Editing a minibinder against a prohead protease

The target, a prohead protease from unclassified Eubacteriales: MNIKQIVNDTLSNDEQLTNLIGQNKIWFIKAPATENPFITFFIYDEYGKLYTDDIEEKTEYKVQVDIWSETDYTEIEERVVEVMENNNFTRASAQDFYEDDSNIYHKVLRYNYIKERGR

The starting 92-residue minibinder: EEPPSFDEILSGGYTLSEIFRKLAEYFSTQSEEEIKDELGEPVLRTLLAAIQEYIEEDGISLDEYLEDNGFSDYPNLAEVLKKKYDKLASQQ

Folding the sequences together gives this model.
């Protein structure tokens, strides 16, 4: 099981979130041409978290979830936060951006996820 | 064997430093405009948001981050990143 699929399933399997944004609106890094709002996610780091006898027992991943919207994204953000925290993602930070050129809000949510070594 | 495509570089489960190194090689002969066109605005902003976290947490400059990740040999990609970063900073 890889982290990319874990994040995708966590977000895409949540009916409340997909009711807010629509179908096919959650994408790894790059969305196809689609109407906003939409969500992308990115895995931007990983490292060993715990070692026993030089064997990596746990791996920490840094996950970025990006919400893109021309309008108010408060409900979408609140649902993403709840979904991620209920699925063992730990909130690290958040940022807001607005870009003059694109006229789209960009909310960045960052999470840490610790994955246990599989057999 | 075929070199990785742009999408394969982004999807490969690499660290941010590895992604940037692979992107620098991928874009090594492209102009700034060609680089911006292929990345697209959302991907560019996504990557810069991740860089911003490292810069703020470590207390380094963008120039230091780019040098540490080998961008001195790939000036067109470095310039695309610097221009967008400066624009985002000026809008805060």
């Amino acid at each position: 099981m890889n982290i990319k699929q874990i994040v995708n399933d966590t977000l895409s399997n949540d009916e409340q979130l997909t009711n807010l944004i629509g179908q096919n609106k959650i994408w790894f890094i790059k969305a196809p041409a689609t109407e906003n709002p939409f969500i992308t996610f990115f895995i931007y780091d990983e490292y060993g978290k715990l070692y026993t006898d030089d064997i990596e027992e746990k791996t920490e991943y840094k996950v970025q979830v990006d919400i893109w919207s021309e309008t108010d994204y408060t409900e979408i953000e609140e649902r993403v936060v709840e979904v991620m925290e209920n699925n063992n993602f730990t909130r690290a930070s958040a940022q807001d951006f607005y870009e003059d050129d694109s006229n789209i809000y960009h909310k960045v949510l960052r999470y840490n996820y610790i994955k246990e070594r599989g057999r | 064997e075929e070199p990785p495509s742009f999408d394969e570089i982004l999807s490969g489960g690499y660290t941010l430093s590895e992604i940037f190194r692979k992107l620098a090689e991928y874009f090594s002969t492209q102009s700034e405009e060609e680089i911006k066109d292929e990345l697209g605005e959302p991907v560019l902003r996504t990557l810069l948001a991740a860089i911003q976290e490292y810069i703020e947490e470590d207390g380094i400059s963008l120039d230091e981050y780019l040098e540490d990740n080998g961008f001195s040999d790939y000036p067109n990609l470095a310039e695309v990143l610097k221009k967008k970063y400066d624009k985002l900073a000026s809008q805060q």

The site is mostly a face of the target's strands, with aromatic F42, Y44, W68 and F97 around polar Q64, bordered by K30, R110 and acidic E99, D100 and D101. The binder lays helix 4 across it, flanked by helices 1, 2 and 6. All structures and outcomes here come from computer prediction, and none is measured. Each mutant edits the running best binder and is compared with it.

Q: Binder V43 rests on target I29 and K30, and A50 on target F42 and Y44. How does V43D/A50V stack up in predicted binding?

A: Far behind, with no reliable placement on the target. Burying a charge at 43 may be costly, though the edits are not separated here.

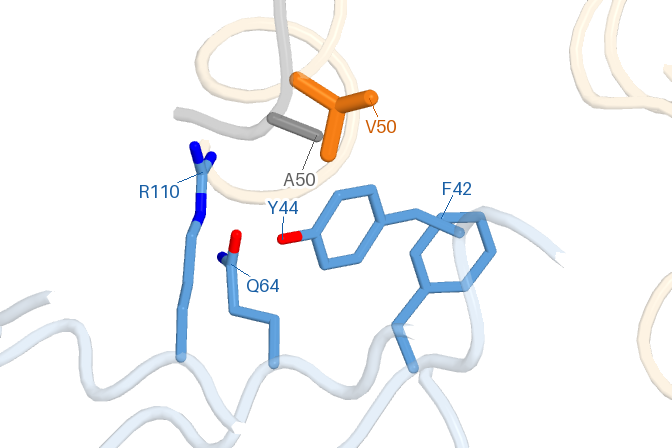
A50V near target F42, Y44, Q64 and R110, with the old side chain gray, the new one orange and target residues blue. These views use one predicted model apiece and draw its polar contacts as dashes; the text follows the consensus of the predictions, so the two can differ.

Q: Binder F6 grazes target K30, and A50 lies on target F42 and Y44. Would I regret ordering F6L/A50V?

A: Not really; predicted binding is about unchanged, and the starting design stays. L6 makes no lasting contact, while V50 keeps both aromatic partners. Valine seems tolerable, which points to V43D as the earlier problem.

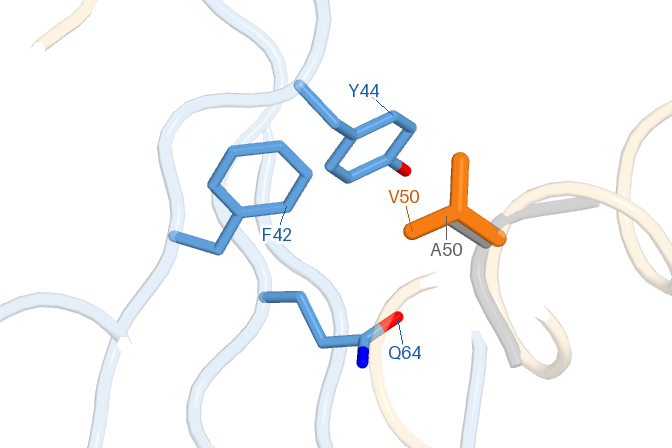
A50V beside target F42, Y44 and Q64.

Q: Binder L10 touches target I29, A50 meets the same aromatic pair, and K84 forms a salt bridge with target E99. In brief, what is the predicted effect of L10E/A50P/K84R?

A: A steep decline, leaving no dependable complex. Proline could disrupt helix 4, and glutamate is a poor partner for isoleucine, but neither is tested alone.

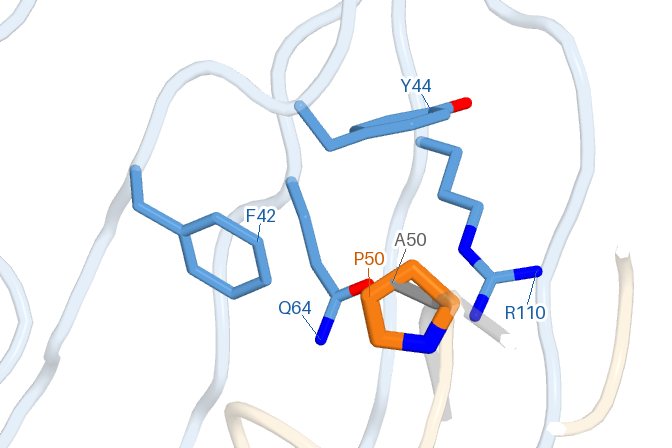
A50P with target F42, Y44, Q64 and R110.

Q: Binder S11 brushes target K4 and F28, L47 sits on target F42, and E53 lies against target Y44 and pairs with R110. Does predicted binding get better or worse with S11D/L47W/E53L?

A: Worse, and the binder's position becomes uncertain. Leucine cannot keep the salt bridge, and tryptophan may crowd target F42.

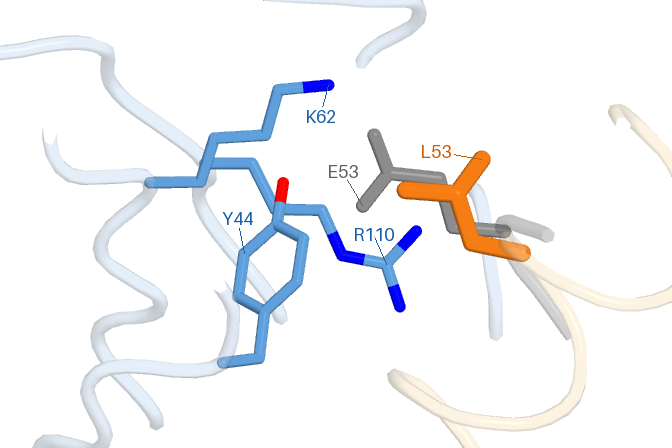
E53L near target Y44, K62 and R110.

Q: Binder A49 touches target F97 and V108, and its backbone hydrogen-bonds to target R110. Binder Y54 leans on target Y44 and hydrogen-bonds to D45. Is the modelled complex favoured or disfavoured by A49S/Y54M?

A: Favoured, and both edits carry forward. S49 adds a hydrogen bond to target Q64 while keeping F97 and R110, and M54 lies against target Y44 and D45. The small hydroxyl plausibly satisfies a polar group amid the aromatics, though either edit could be responsible.

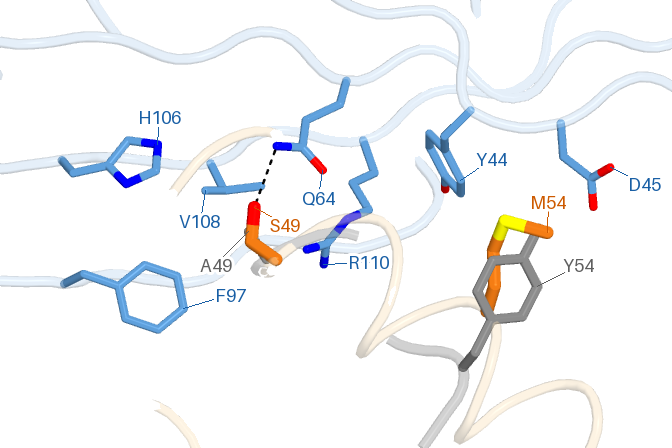
A49S and Y54M among target Y44, D45, Q64, F97 and R110.

Q: Binder E38 makes a backbone hydrogen bond with target K30, and L47 rests on target F42. How does E38D/L47R compare with the running best?

A: Far behind in predicted binding, with no convincing docked arrangement. A likely cause is arginine's charge intruding on a hydrophobic contact.

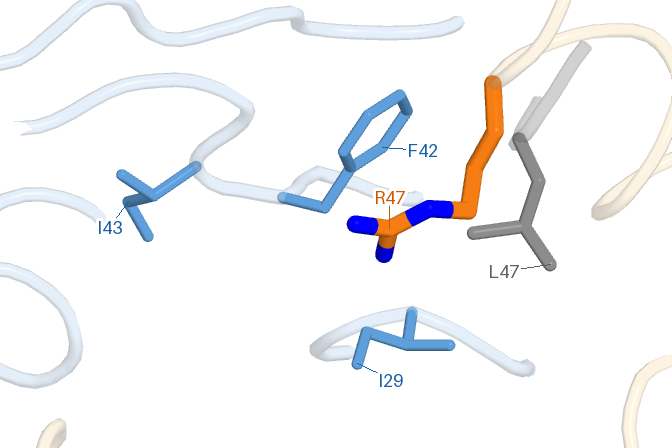
L47R near target I29, F42 and I43.

Q: Binder D7 skims target K30, and Q92 skims target Q95 and F97. Binder T46 contacts target F42 and D66, with a backbone hydrogen bond to Q64. Is D7Q/T46N/Q92Y an order I'd regret?

A: Probably; predicted binding is much worse, and the fit is unresolved. Position 46 is the most central, so losing threonine's methyl against target F42 is a reasonable suspect.

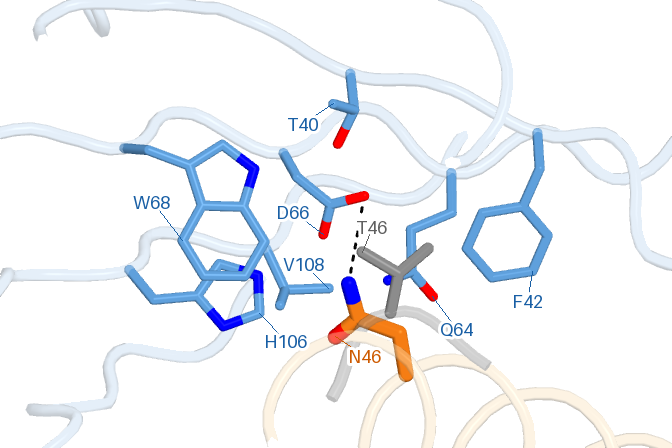
T46N surrounded by target F42, Q64, D66 and W68.

Q: Binder D7 only just reaches target K30. What is the expected binding consequence of D7N?

A: Negligible, so the edit is left behind. N7 has no persistent target contact, suggesting that this charge contributes little at this stage.

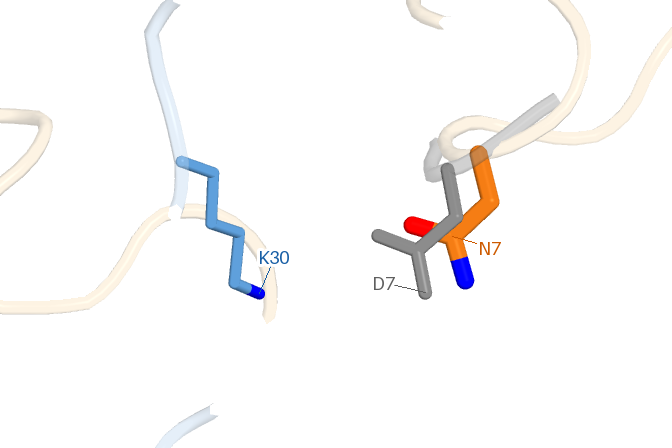
D7N beside target K30.

Q: Binder S11 grazes target K4, while R45 lies against target W68, F97 and H106 and pairs with E99. Can you tell me whether S11N/R45M binds better or worse?

A: Better, the prediction says, and both edits are kept. N11 remains peripheral, M45 contacts target F97 and E99, and binder E41 gains hydrogen bonds to target S102. An uncharged chain may suit these aromatic surroundings enough to offset the lost salt bridge, although R45M is not isolated.

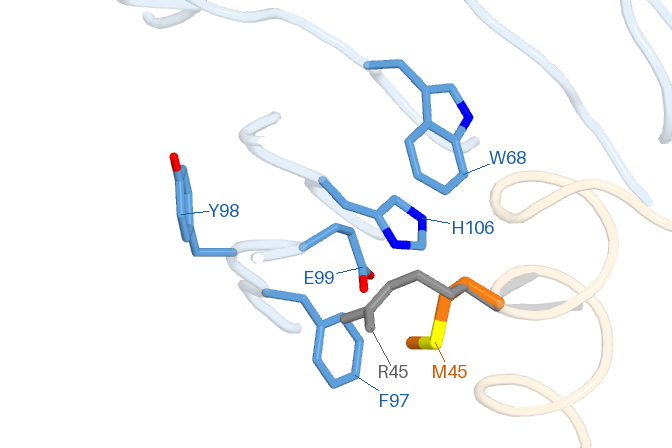
R45M among target W68, F97, E99 and H106.

Q: Binder L88, in helix 6, makes only glancing contact with target F97. Does L88M favour or disfavour complex formation?

A: It is predicted to favour it strongly, giving a new running best. M88 settles onto target F97, as does binder Q91, and M45 reaches target H106, though binder S49 leaves F97. Methionine's longer, flexible chain probably spans a gap that leucine could not.

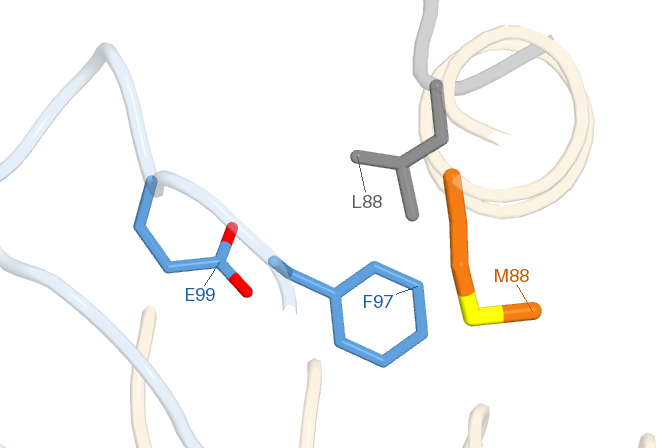
L88M near target F97 and E99.

Q: Binder A50 still sits on target F42 and Y44. Where does A50T stand against the running best?

A: Behind it in predicted binding. T50 adds contact with target Q64 but no hydrogen bond, and binder T46 loses its backbone bond to that residue. In this setting, the larger side chain may nudge helix 4 out of place.

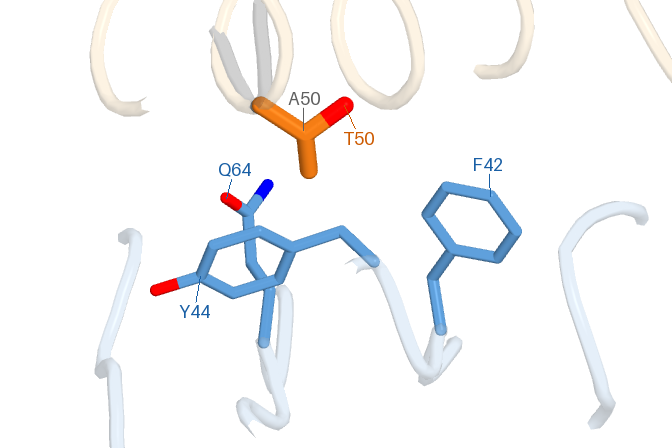
A50T beside target F42, Y44 and Q64.

Q: Binder K84 pairs with target E99. Would I be sorry to order K84Q?

A: Probably; predicted binding weakens. Q84 no longer holds the target, and contacts from binder helices 1 and 2 rearrange. The positive charge likely anchors helix 6 to the acidic edge.

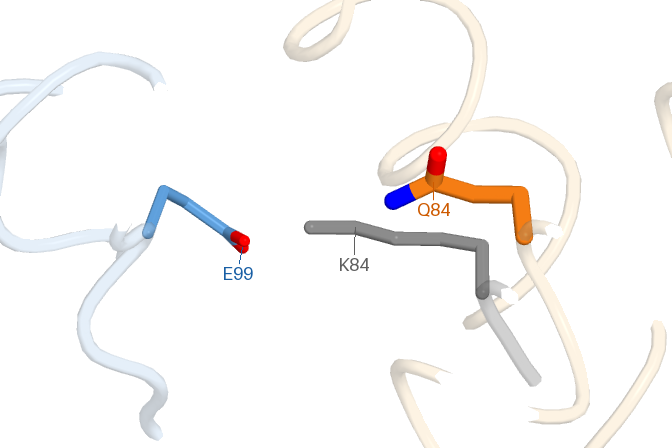
K84Q near target E99.

Q: Binder A24 and E32 have no regular target contacts. What, briefly, is predicted for A24V/E32A?

A: A decline. Neither new residue engages the target, yet contacts with target I29, H106 and F97 are lost elsewhere. The effect may be indirect, through the binder's fold.

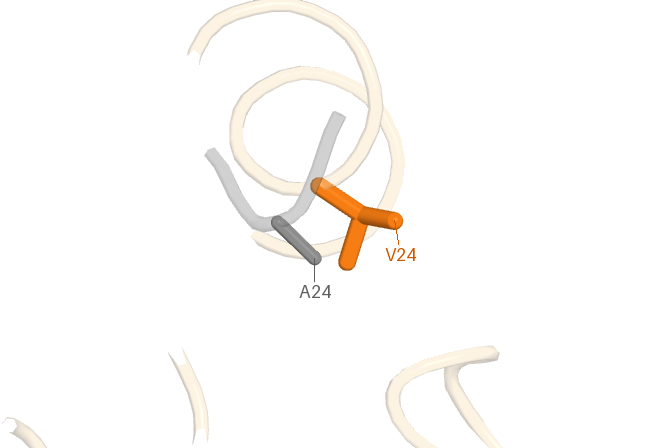
A24V, with no target residue close enough to draw.

Q: Binder S5 is free of the target, A50 touches target F42 and Y44, and K84 pairs with target E99. Is binding expected to be better or worse with S5T/A50T/K84Q?

A: Worse. T5 stays free, T50 again meets target Q64 without a hydrogen bond, and the salt bridge disappears. This agrees with the separate A50T and K84Q mutants.

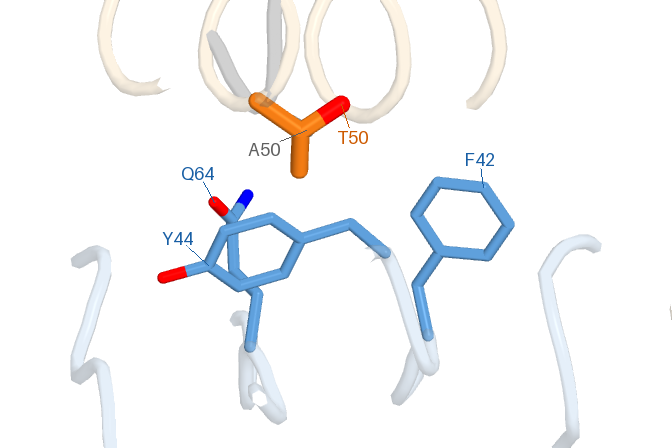
A50T with target F42, Y44 and Q64.

Q: Binder Y74 lies in a loop, off the interface. Is the predicted complex favoured or disfavoured by Y74A?

A: Disfavoured. A74 is also off the interface, so contacts offer no explanation; the ring may support the binder's own structure.

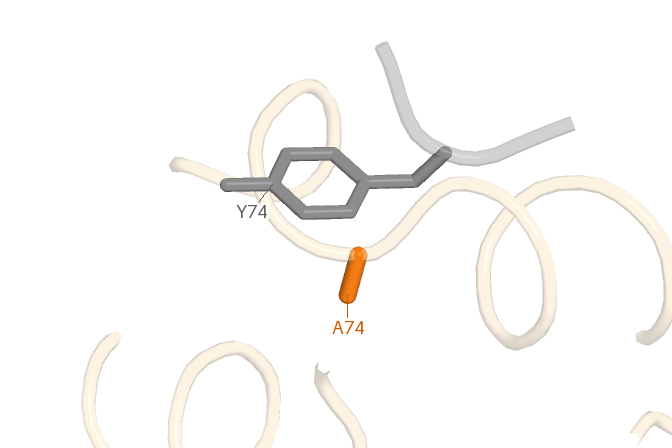
Y74A, with no target residue within drawing range.

Q: Binder L47 rests on target F42, and M88 on target F97. How does L47I/M88Q stack up?

A: Far behind in modelled binding. I47 loses its hold and Q88 merely brushes target F97 and E99. Two hydrophobic contacts weaken together, so their shares of the loss are unknown.

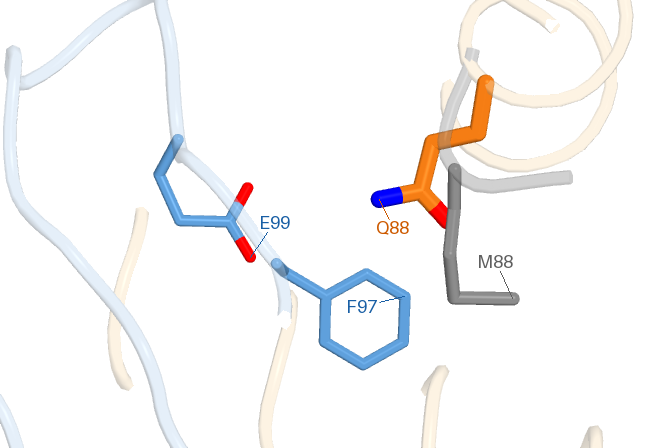
M88Q near target F97 and E99.

Q: Binder S49 hydrogen-bonds to target Q64 and, through its backbone, to target R110. Would ordering S49Q be a regret?

A: Probably; predicted binding drops sharply. Q49 keeps the backbone bond and touches target F97 but loses the bond to Q64, while binder helices 1 and 2 change contacts. Glutamine is likely too long for a spot that accepts alanine and serine.

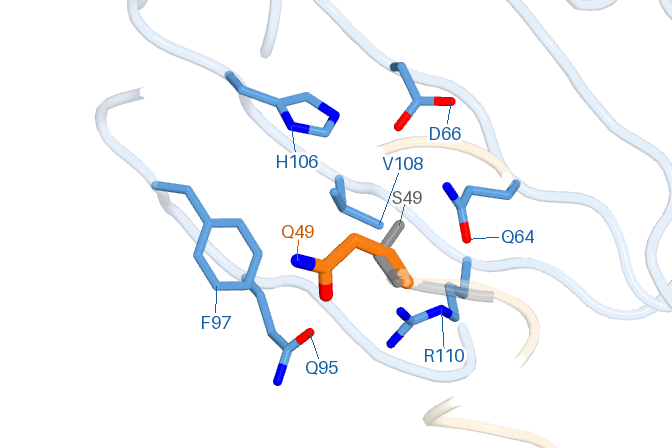
S49Q among target Q64, F97, V108 and R110.

Q: Binder I19 touches target F42, L48 has no stable target contact, and A50 lies on target F42 and Y44. What is the predicted consequence of I19L/L48V/A50T?

A: Improvement, and all three edits are kept. L19 stays on target F42 and V48 stays off the target, while T50 now hydrogen-bonds to target Q64. Binder M45 gains target W68, and S49 regains target F97. Since A50T alone is predicted to hurt, its companions may adjust the packing so that the hydroxyl can bond.

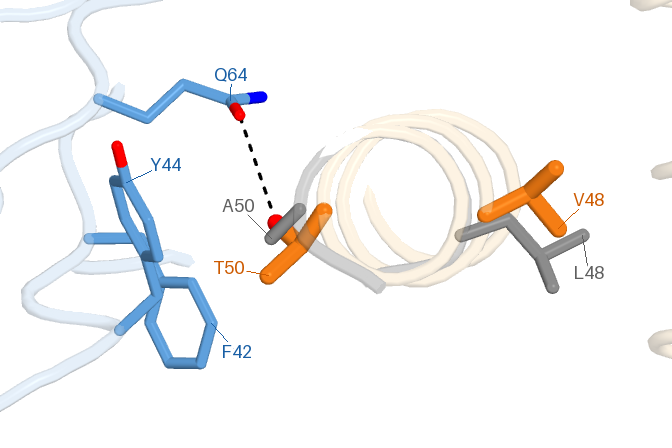
A50T and L48V, with target F42, Y44 and Q64.

That mutant is the best overall, with a confidently modelled interface and far better predicted binding than the start. It carries S11N/I19L/R45M/L48V/A49S/A50T/Y54M/L88M.

Its sequence: EEPPSFDEILNGGYTLSELFRKLAEYFSTQSEEEIKDELGEPVLMTLVSTIQEMIEEDGISLDEYLEDNGFSDYPNLAEVLKKKYDKMASQQ

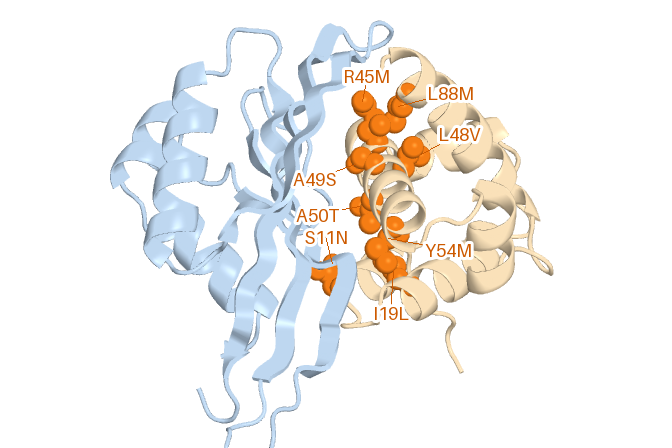
The final complex, with the target pale blue, the binder pale orange and side chains that differ from the start as orange spheres.

Q: What does this target want from a binder?

A: The predictions favour hydrophobic cover for its aromatics: binder L16, L19 and M54 over target F42 and Y44, M45 by target W68 and H106, and above all M88 on target F97. Near target Q64 they favour small hydroxyl side chains, serine at binder 49 and, only with accompanying edits, threonine at 50. At the edges they favour complementary charge, most clearly binder K84 against target E99, with binder E53 against target R110 also retained.

They argue against a long side chain at binder 49, neutralising K84 or trimming Y74. On weaker evidence from combined edits, they also favour keeping binder V43, T46 and L47, and avoiding charges at hydrophobic contacts or proline in the middle of helix 4.